Side-chain edits to a nanobody against a Wickerhamomyces thioesterase domain

A tryptophan on a helix marked the binding site on the target, a thioesterase domain-containing protein from Wickerhamomyces. With a methionine and a phenylalanine it formed a hydrophobic patch, bordered by acidic residues. All structures and binding outcomes described here were computed, not measured in a laboratory.

The target sequence was: MYSIFKYLLYAYLLSSYKSLPLAYYVRFYWQAFKNLILPIYFPSFLDKNSSPFQTKTIHTYNSPFECDIYLHKSNSTYFEELDISRTKLMTLIFQKFFIKYKTESGTWAYVPVANVFTSFKKEIKPYQKYDVKSRILGWDSKWIFILSKFESGQGLHAVSITKYVLKDKRKTIAPVKALEFCGEESRKGVEMVDWFIETGDVEELEI

The starting nanobody sequence was: EVQLVESGGGVVQPGGSLRLSCVASRIGYKLKIMAWYRQTPGNQRDWLATINTKGDTKYADSVKGRFTVSRDNAKNTVYLQMNSLRPEDTALYYCRDLSRGYWGQGTLVTVSS

A model of the two together, with the target as the first chain:
């Protein structure tokens, strides 16, 4: 009888593995390692994408530890998944820029978040599987804007716009320097992000 | 692959008017949030106007009051009505699907006396 309870506890903990201690760091730094470190030593890991507007997807689920008292994904836990998704996106789309920047300057450029707008549409239930899809929406002289969507077979759960800046320590790096590695498609995108937010059109932007 | 097809470009005298149209080449491709841009040689494409699925519009200051963007959802078409044209409006005009990121091929507008 007591070993049944022990195994039920183990099953519960295992089913919540992405919420265990250090799991976020493993998920986050695996993206950076796979996309930035491995290609230095193994060229087959270089991303072959040609467009800065390609969508990158992570597949995940709503762990019970991520739920609020209403048994739905807590709003704060969306931002952890956004971090993972945006890291995958940025390290793949700007892979060549990041690697070359490290080689030339001796330091890694990084991408601090200035703002995140998120609109919650449909709740995510415990253990429900969903995707977080992210793509570059556009940029200006300083900022890079990322569109992200939380989607499942039941439709759109949330949509988010992130405002990034490229930095090296206290230096700001213009987005066009990174986008030059993406070819001629590195045009300015979205002068009107605030208008999309005001009109409620963010969810109409296709991922 | 879907193409956006602009039409209605041509040569017009200063002070004249033109109406540009934008349609999708693929049947069943519904236009959502659409915008108009223009480009002169050696320069970046400049945003002019945007229209969403509800008909809300926004314009660049350089064309506000002279250009009107509109849509006919029954015909799945977006229009740019250009009035009081000036020689500096001479450019290649593009429609863009802002929802999906696709560009049209462009239609040339020349304003000359």
């Amino acid at each position: 009888m007591y070993s049944i309870f022990k195994y039920l506890l183990y099953a519960y903990l295992l089913s919540s593995y992405k919420s265990l201690p250090l799991a976020y760091y493993v998920r986050f730094y695996w993206q950076a390692f796979k996309n930035l470190i491995l290609p230095i030593y193994f060229p087959s890991f270089l991303d072959k994408n040609s467009s800065p507007f390609q969508t990158k997807t992570i597949h995940t689920y709503n762990s019970p530890f991520e739920c609020d008292i209403y048994l739905h994904k807590s709003n704060s836990t969306y931002f952890e998944e956004l971090d993972i998704s945006r890291t995958k996106l940025m390290t793949l789309i700007f892979q060549k820029f990041f690697i070359k920047y490290k080689t030339e300057s001796g330091t890694w450029a990084y991408v601090p978040v200035a703002n995140v707008f998120t609109s919650f549409k449909k709740e995510i239930k415990p253990y429900q599987k969903y995707d977080v899809k992210s793509r570059i929406l556009g940029w200006d002289s300083k900022w890079i804007f990322i569109l992200s969507k939380f989607e499942s077979g039941q439709g759109l759960h949330a949509v988010s716009i992130t405002k990034y800046v490229l930095k090296d320590k206290r230096k700001t790096i213009a987005p066009v320097k990174a986008l030059e590695f993406c070819g001629e498609e590195s045009r300015k995108g979205v002068e009107m992000v605030d208008w999309f937010i005001e009109t409620g059109d963010v969810e109409e932007l296709e991922i | 692959e879907v193409q956006l097809v602009e039409s209605g470009g041509g040569v017009v005298q200063p002070g004249g008017s033109l109406r540009l149209s934008c349609v999708a080449s693929r049947i069943g491709y519904k236009l959502k949030i659409m915008a108009w841009y223009r480009q002169t040689p050696g320069n970046q494409r400049d945003w002019l106007a945007t229209i969403n699925t509800k008909g809300d519009t926004k314009y660049a200051d350089s064309v506000k009051g002279r250009f009107t963007v509109s849509r006919d959802n029954a015909k799945n078409t977006v229009y740019l009505q250009m009035n009081s044209l000036r020689p500096e409006d001479t450019a290649l005009y593009y429609c863009r699907d802002l929802s999906r990121g696709y560009w049209g091929q462009g239609t040339l507008v020349t304003v000359s006396s």

Numbering ran sequentially along each chain, without an antibody scheme. Below, residues numbered up to 113 are the binder's, and higher numbers the target's.

In the starting model, the binder's Trp47, Thr50, Asn52 and Lys58 covered the target's Met192 and Trp195, while Ile33 and Leu98 rested on Phe196. Lys32 and Arg100 formed salt bridges with Glu206. Each step edited the current lead, initially this design, and its edits were carried forward only if predicted binding improved.

With Asn52His, Lys54Leu and Arg100Phe, the binder was predicted to hold the target more loosely. In CDR2, Asn52 had hydrogen-bonded to Asp201 and Lys54 to the Thr199 backbone, while Arg100 in CDR3 had paired with Glu206. No reliable pose emerged, but leucine and phenylalanine could not have made those polar bonds.

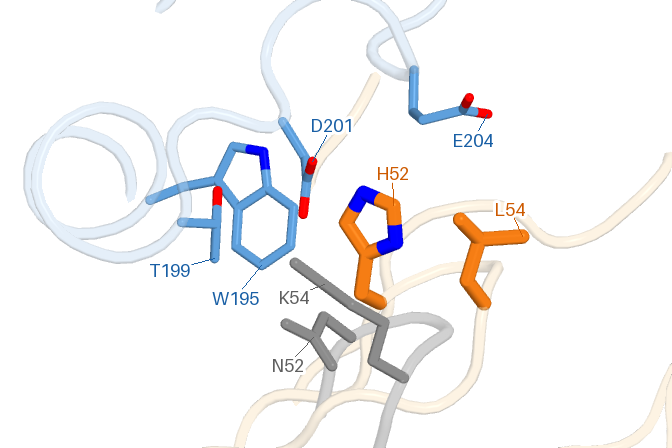
Asn52His and Lys54Leu near target Trp195, Thr199 and Asp201, with old side chains gray, new ones orange and target residues blue. Dashes in these pictures mark polar contacts in a single prediction; only those that persist from model to model count as bonds in the text.

Judged against the current lead, Thr53Ser, Leu98Val and Ser99Arg diminished predicted binding. Thr53 had lacked a steady contact, but in CDR3 Leu98 had touched Phe196 and Ser99 had bonded to the backbone of Glu204 and Glu206. The variant's placement was uncertain; valine may have been too short, or arginine too bulky.

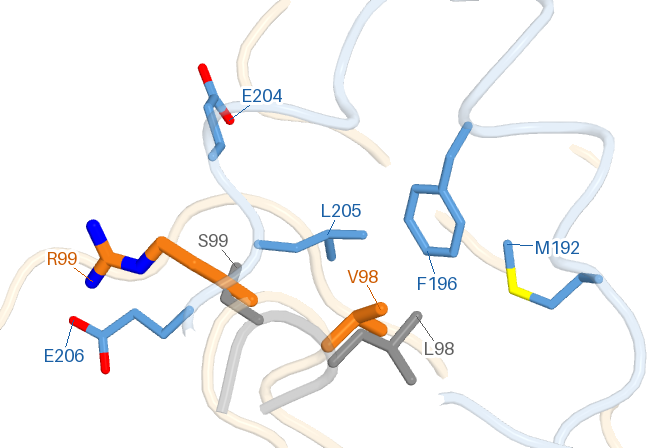
Ser99Arg and Leu98Val beside target Phe196, Glu204 and Glu206.

For binding to the target, Thr50Lys, Thr57Arg and Arg96Tyr were together computed to be harmful. Thr57 and Arg96 had only grazed the surface, whereas Thr50 had lain against Met192 and Trp195. A charge on that hydrophobic patch was a plausible cause, though no dependable pose confirmed it.

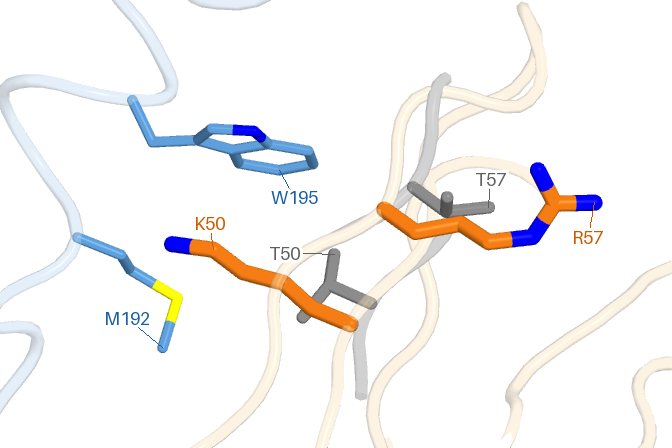
Thr50Lys and Thr57Arg near target Met192 and Trp195.

Given Lys54Leu, Thr57Gly and Arg100Ser, the nanobody was expected to bind more weakly. It could not be positioned with confidence. The side chains that had reached Thr199 and Glu206 were again removed, and glycine may also have loosened CDR2.

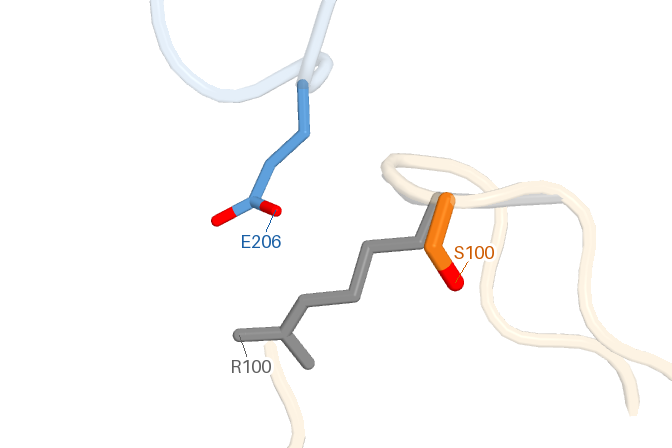
Arg100Ser beside target Glu206, with the variant laid onto the earlier design's pose.

Relative to the current lead, Thr50Trp, Asn52Met and Asp56Met reduced modelled binding. All three enlarged small polar residues around Trp195, and methionine could not replace the hydrogen bond from Asn52 to Asp201. Crowding was possible, but the pose was unresolved.

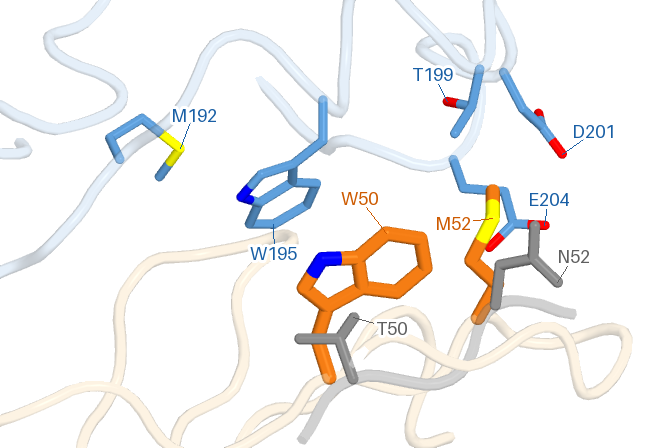
Asn52Met and Thr50Trp near target Met192, Trp195 and Asp201.

For predicted binding, Ile33Thr was beneficial, and it entered the current lead. This CDR1 isoleucine had touched Phe196, Asp201 and Glu204. Threonine kept the Phe196 contact and hydrogen-bonded to Glu204 through both side chain and backbone, its methyl and hydroxyl apparently suiting the boundary between hydrophobic and acidic surfaces. Elsewhere, Arg96 gained a salt bridge with Glu191, while Ser99 lost its backbone bond to Glu206.

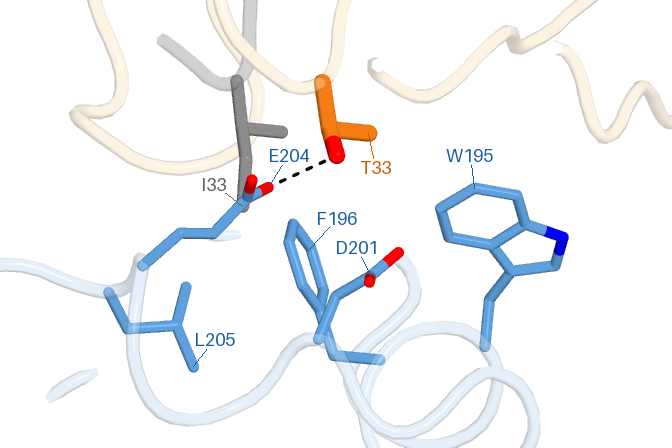
Ile33Thr among target Phe196, Asp201 and Glu204.

With Lys32Phe, Thr33Met and Arg96Thr, the binder was predicted to bind far more loosely. Lys32 had leaned on Glu204, Thr33 had hydrogen-bonded to it, and Arg96 had engaged Glu191 and the Gly189 backbone. No trustworthy pose remained, perhaps because polar contacts on both sides of the patch were removed at once.

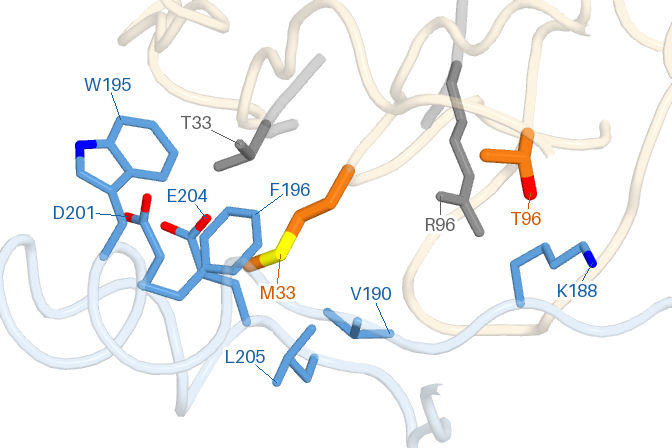
Thr33Met and Arg96Thr near target Lys188, Phe196 and Glu204.

Judged against the current lead, Lys32Ser, Ser99Thr and Gly101Pro greatly diminished computed binding. Lys32 had touched Glu204, Ser99 had nestled among Phe196, Glu204 and Leu205, and Gly101 had brushed Lys188. A branched side chain and a rigid proline might have distorted CDR3, although the model was too uncertain to show this.

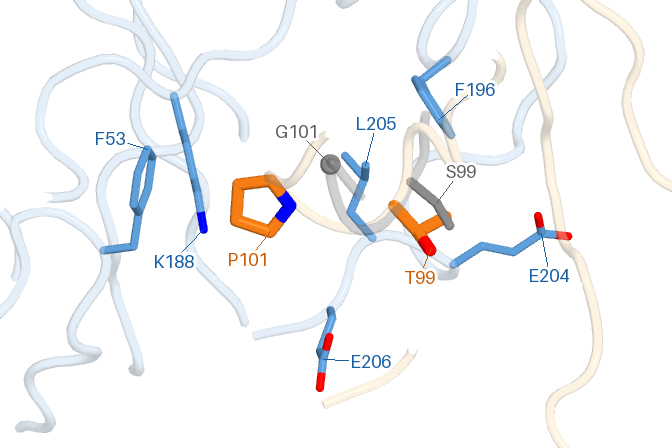
Ser99Thr and Gly101Pro near target Lys188, Phe196 and Leu205.

For binding to the target, Asp56Phe, Arg100Asp and Tyr102Arg were predicted to be very harmful. Asp56 had rested on Trp195, and Tyr102 had scarcely reached Arg187. With no settled pose, the clearest suspect was the charge reversal at position 100, which would turn attraction to Glu206 into repulsion.

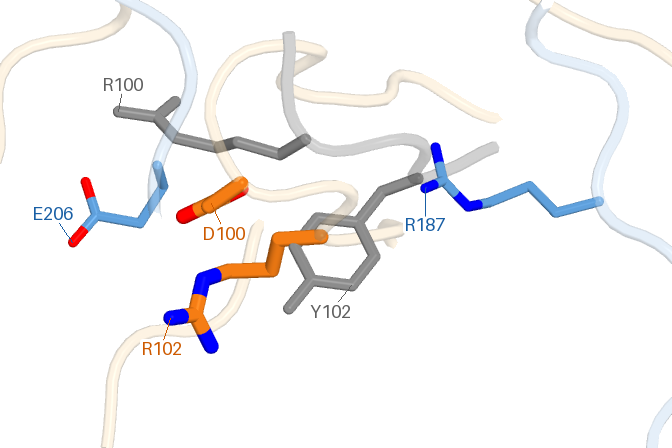
Arg100Asp and Tyr102Arg beside target Arg187 and Glu206.

Carrying Arg96Tyr, Leu98Met and Gly101Tyr, the nanobody was expected to bind more tightly, and it became the current lead. Tyr96 gave up the Glu191 salt bridge and made no steady contact. The flexible Met98 kept Phe196 and also reached Met192. Where glycine had offered almost nothing, Tyr101 lay against Arg135, Leu137, Met192, Leu205 and Glu206 and hydrogen-bonded to the Glu206 backbone, extending the interface onto a target strand. This step alone could not apportion the credit.

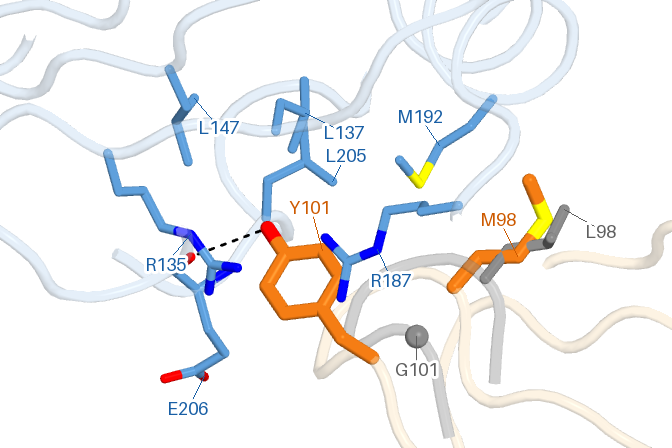
Gly101Tyr and Leu98Met among target Arg135, Leu137, Met192 and Glu206.

Compared with the current lead, Lys58Met lowered predicted binding. Methionine preserved this CDR2 position's contact with Trp195 but lost the salt bridge that lysine had by then formed with Glu198. That loss probably contributed, as may the withdrawal of Tyr101 from Met192 and Leu205.

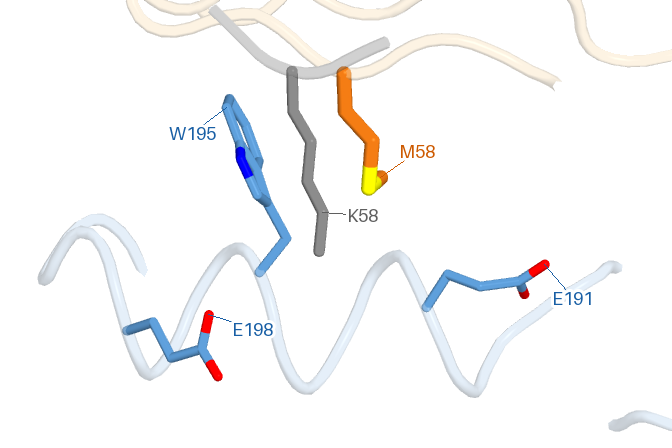
Lys58Met beside target Trp195 and Glu198.

For modelled binding, Tyr101Ser was severely harmful. Serine hydrogen-bonded to Arg135 but surrendered the ring's broad packing and the bond to the Glu206 backbone. Renewed salt bridges from Lys32 and Arg100 to Glu206 did not compensate, suggesting that a hydroxyl without the ring was insufficient.

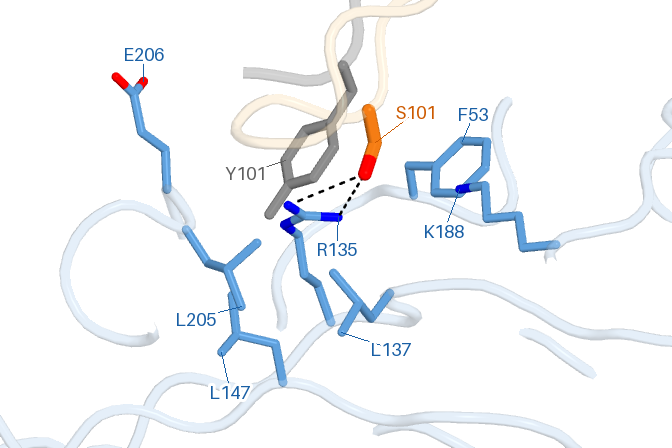
Tyr101Ser among target Arg135, Leu137, Leu205 and Glu206.

With Tyr101Gly, the binder was predicted to hold the target far more loosely. All of the tyrosine's contacts gave way to a backbone hydrogen bond with Lys188, and Lys58 parted from Glu198. Because Tyr96 and Met98 remained, this reversal isolated Tyr101 as a major contributor.

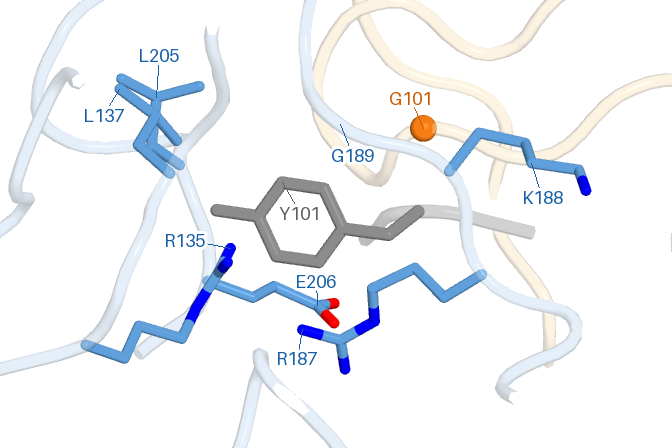
Tyr101Gly near target Arg135, Leu137 and Lys188.

Judged against the current lead, Thr33Ile, Thr57Ile and Lys58Met improved predicted binding, and all were kept. Ile33 traded the Glu204 hydrogen bond for its original packing on Phe196, Asp201 and Glu204, while Ile57, like threonine, only skimmed Trp195. Met58 lost the Glu198 salt bridge but spanned Trp195 and Met192. Trp47 and Thr50 also closed onto Met192, and Lys32 paired with Glu206. Fuller hydrophobic coverage may explain the gain. Since Met58 and Ile33 had each been the poorer choice earlier, their value seemed to depend on the surrounding residues.

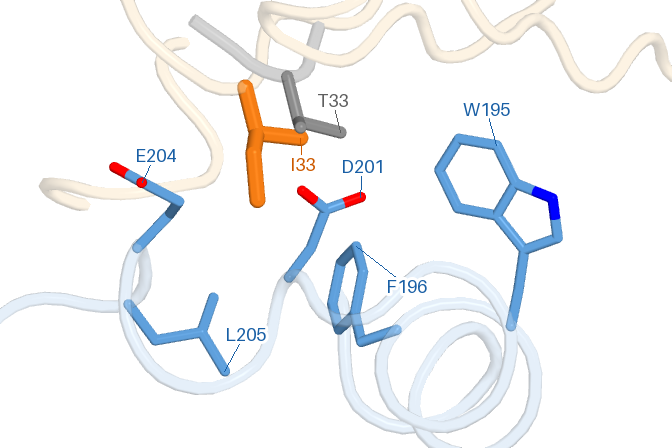
Thr33Ile among target Phe196, Asp201 and Glu204.

For binding to the target, Tyr96Gln was computed to be very harmful. In the current lead, Tyr96 had settled against Lys188 and hydrogen-bonded to its backbone. Glutamine yielded no credible pose; it could still donate a hydrogen bond, but presumably lacked the ring's reach and flat surface.

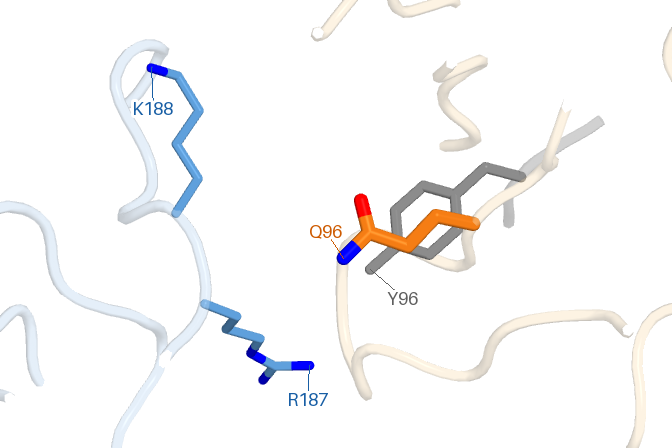
Tyr96Gln beside target Arg187 and Lys188.

Given Asp56Arg, Met58Arg and Tyr96Arg, the nanobody was expected to bind much more weakly. The pose shifted, with position 56 moving from Trp195 to Thr199 and position 58 keeping Trp195 but losing Met192. Arg96 retained the Lys188 backbone bond and paired with Glu191, yet no longer packed against Lys188. Added charge appeared to be a poor substitute for that packing.

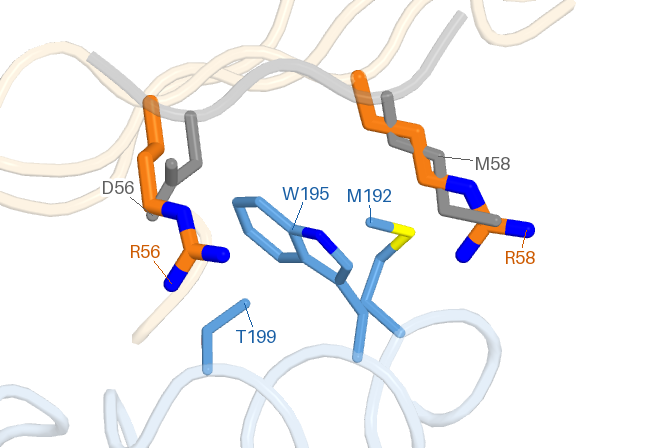
Met58Arg and Asp56Arg near target Met192, Trp195 and Thr199.

Relative to the current lead, Ile33Trp, Tyr96Glu and Arg100His sharply reduced modelled binding. They added bulk beside Phe196, removed the ring on Lys188 and replaced the arginine paired with Glu206. Without a reliable pose, any of them could have been responsible.

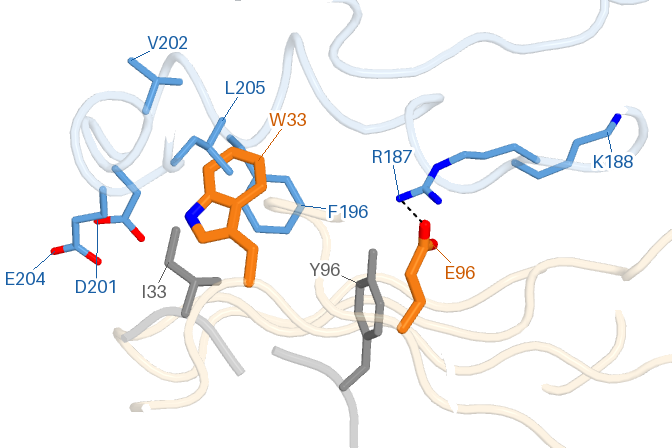
Ile33Trp and Tyr96Glu near target Lys188, Phe196 and Glu204.

For predicted binding, Ile33Trp alone was severely harmful. The binder could no longer be placed with assurance. The space bounded by Phe196, Asp201 and Glu204 had accepted isoleucine and threonine, both compact and branched, and was probably too small for an indole ring.

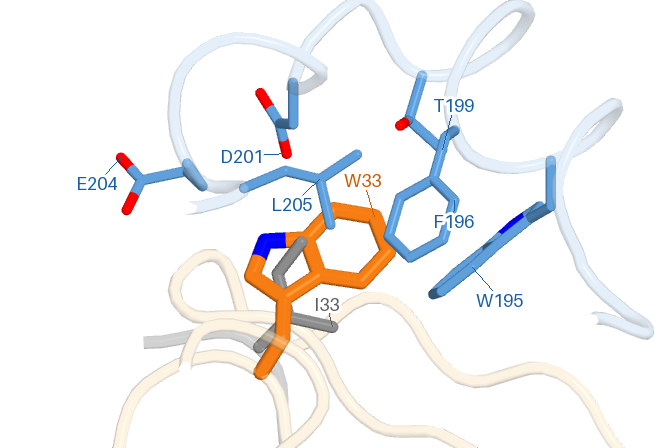
Ile33Trp among target Phe196, Asp201 and Glu204.

The best design overall carried Thr57Ile, Lys58Met, Arg96Tyr, Leu98Met and Gly101Tyr, with position 33 restored to isoleucine. It was predicted to bind far better than the starting nanobody, through a confidently modelled interface.

Its sequence was: EVQLVESGGGVVQPGGSLRLSCVASRIGYKLKIMAWYRQTPGNQRDWLATINTKGDIMYADSVKGRFTVSRDNAKNTVYLQMNSLRPEDTALYYCYDMSRYYWGQGTLVTVSS

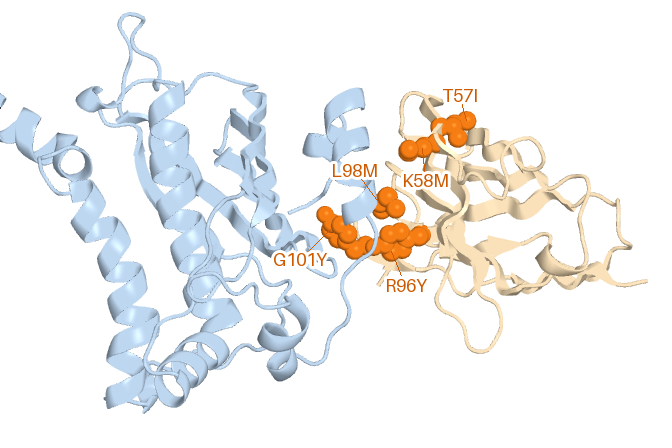
The whole final complex, with the target pale blue, the binder pale orange and side chains that differ from the start as orange spheres.

Taken together, the predictions favored a binder that covered the target's Met192, Trp195 and Phe196 and extended aromatic CDR3 side chains beyond them. Single edits gave the firmest support to Tyr101 against Arg135 and Leu137, Tyr96 against Lys188, and a compact branched residue at position 33 beside Phe196. Methionines at 58 and 98 suited the hydrophobic patch, but appeared in improved designs only alongside other edits.

On less direct evidence, the predictions also favored keeping the small Thr50 on the patch, Asn52 for Asp201, Ser99 for the Glu204 and Glu206 backbone, and basic Lys32 and Arg100 along the acidic border. The clearest things to avoid were tryptophan at 33 and loss of either tyrosine ring. Combined edits further argued against bulk or charge at 50, an acid at 100, and exchanging hydrophobic packing for extra arginines.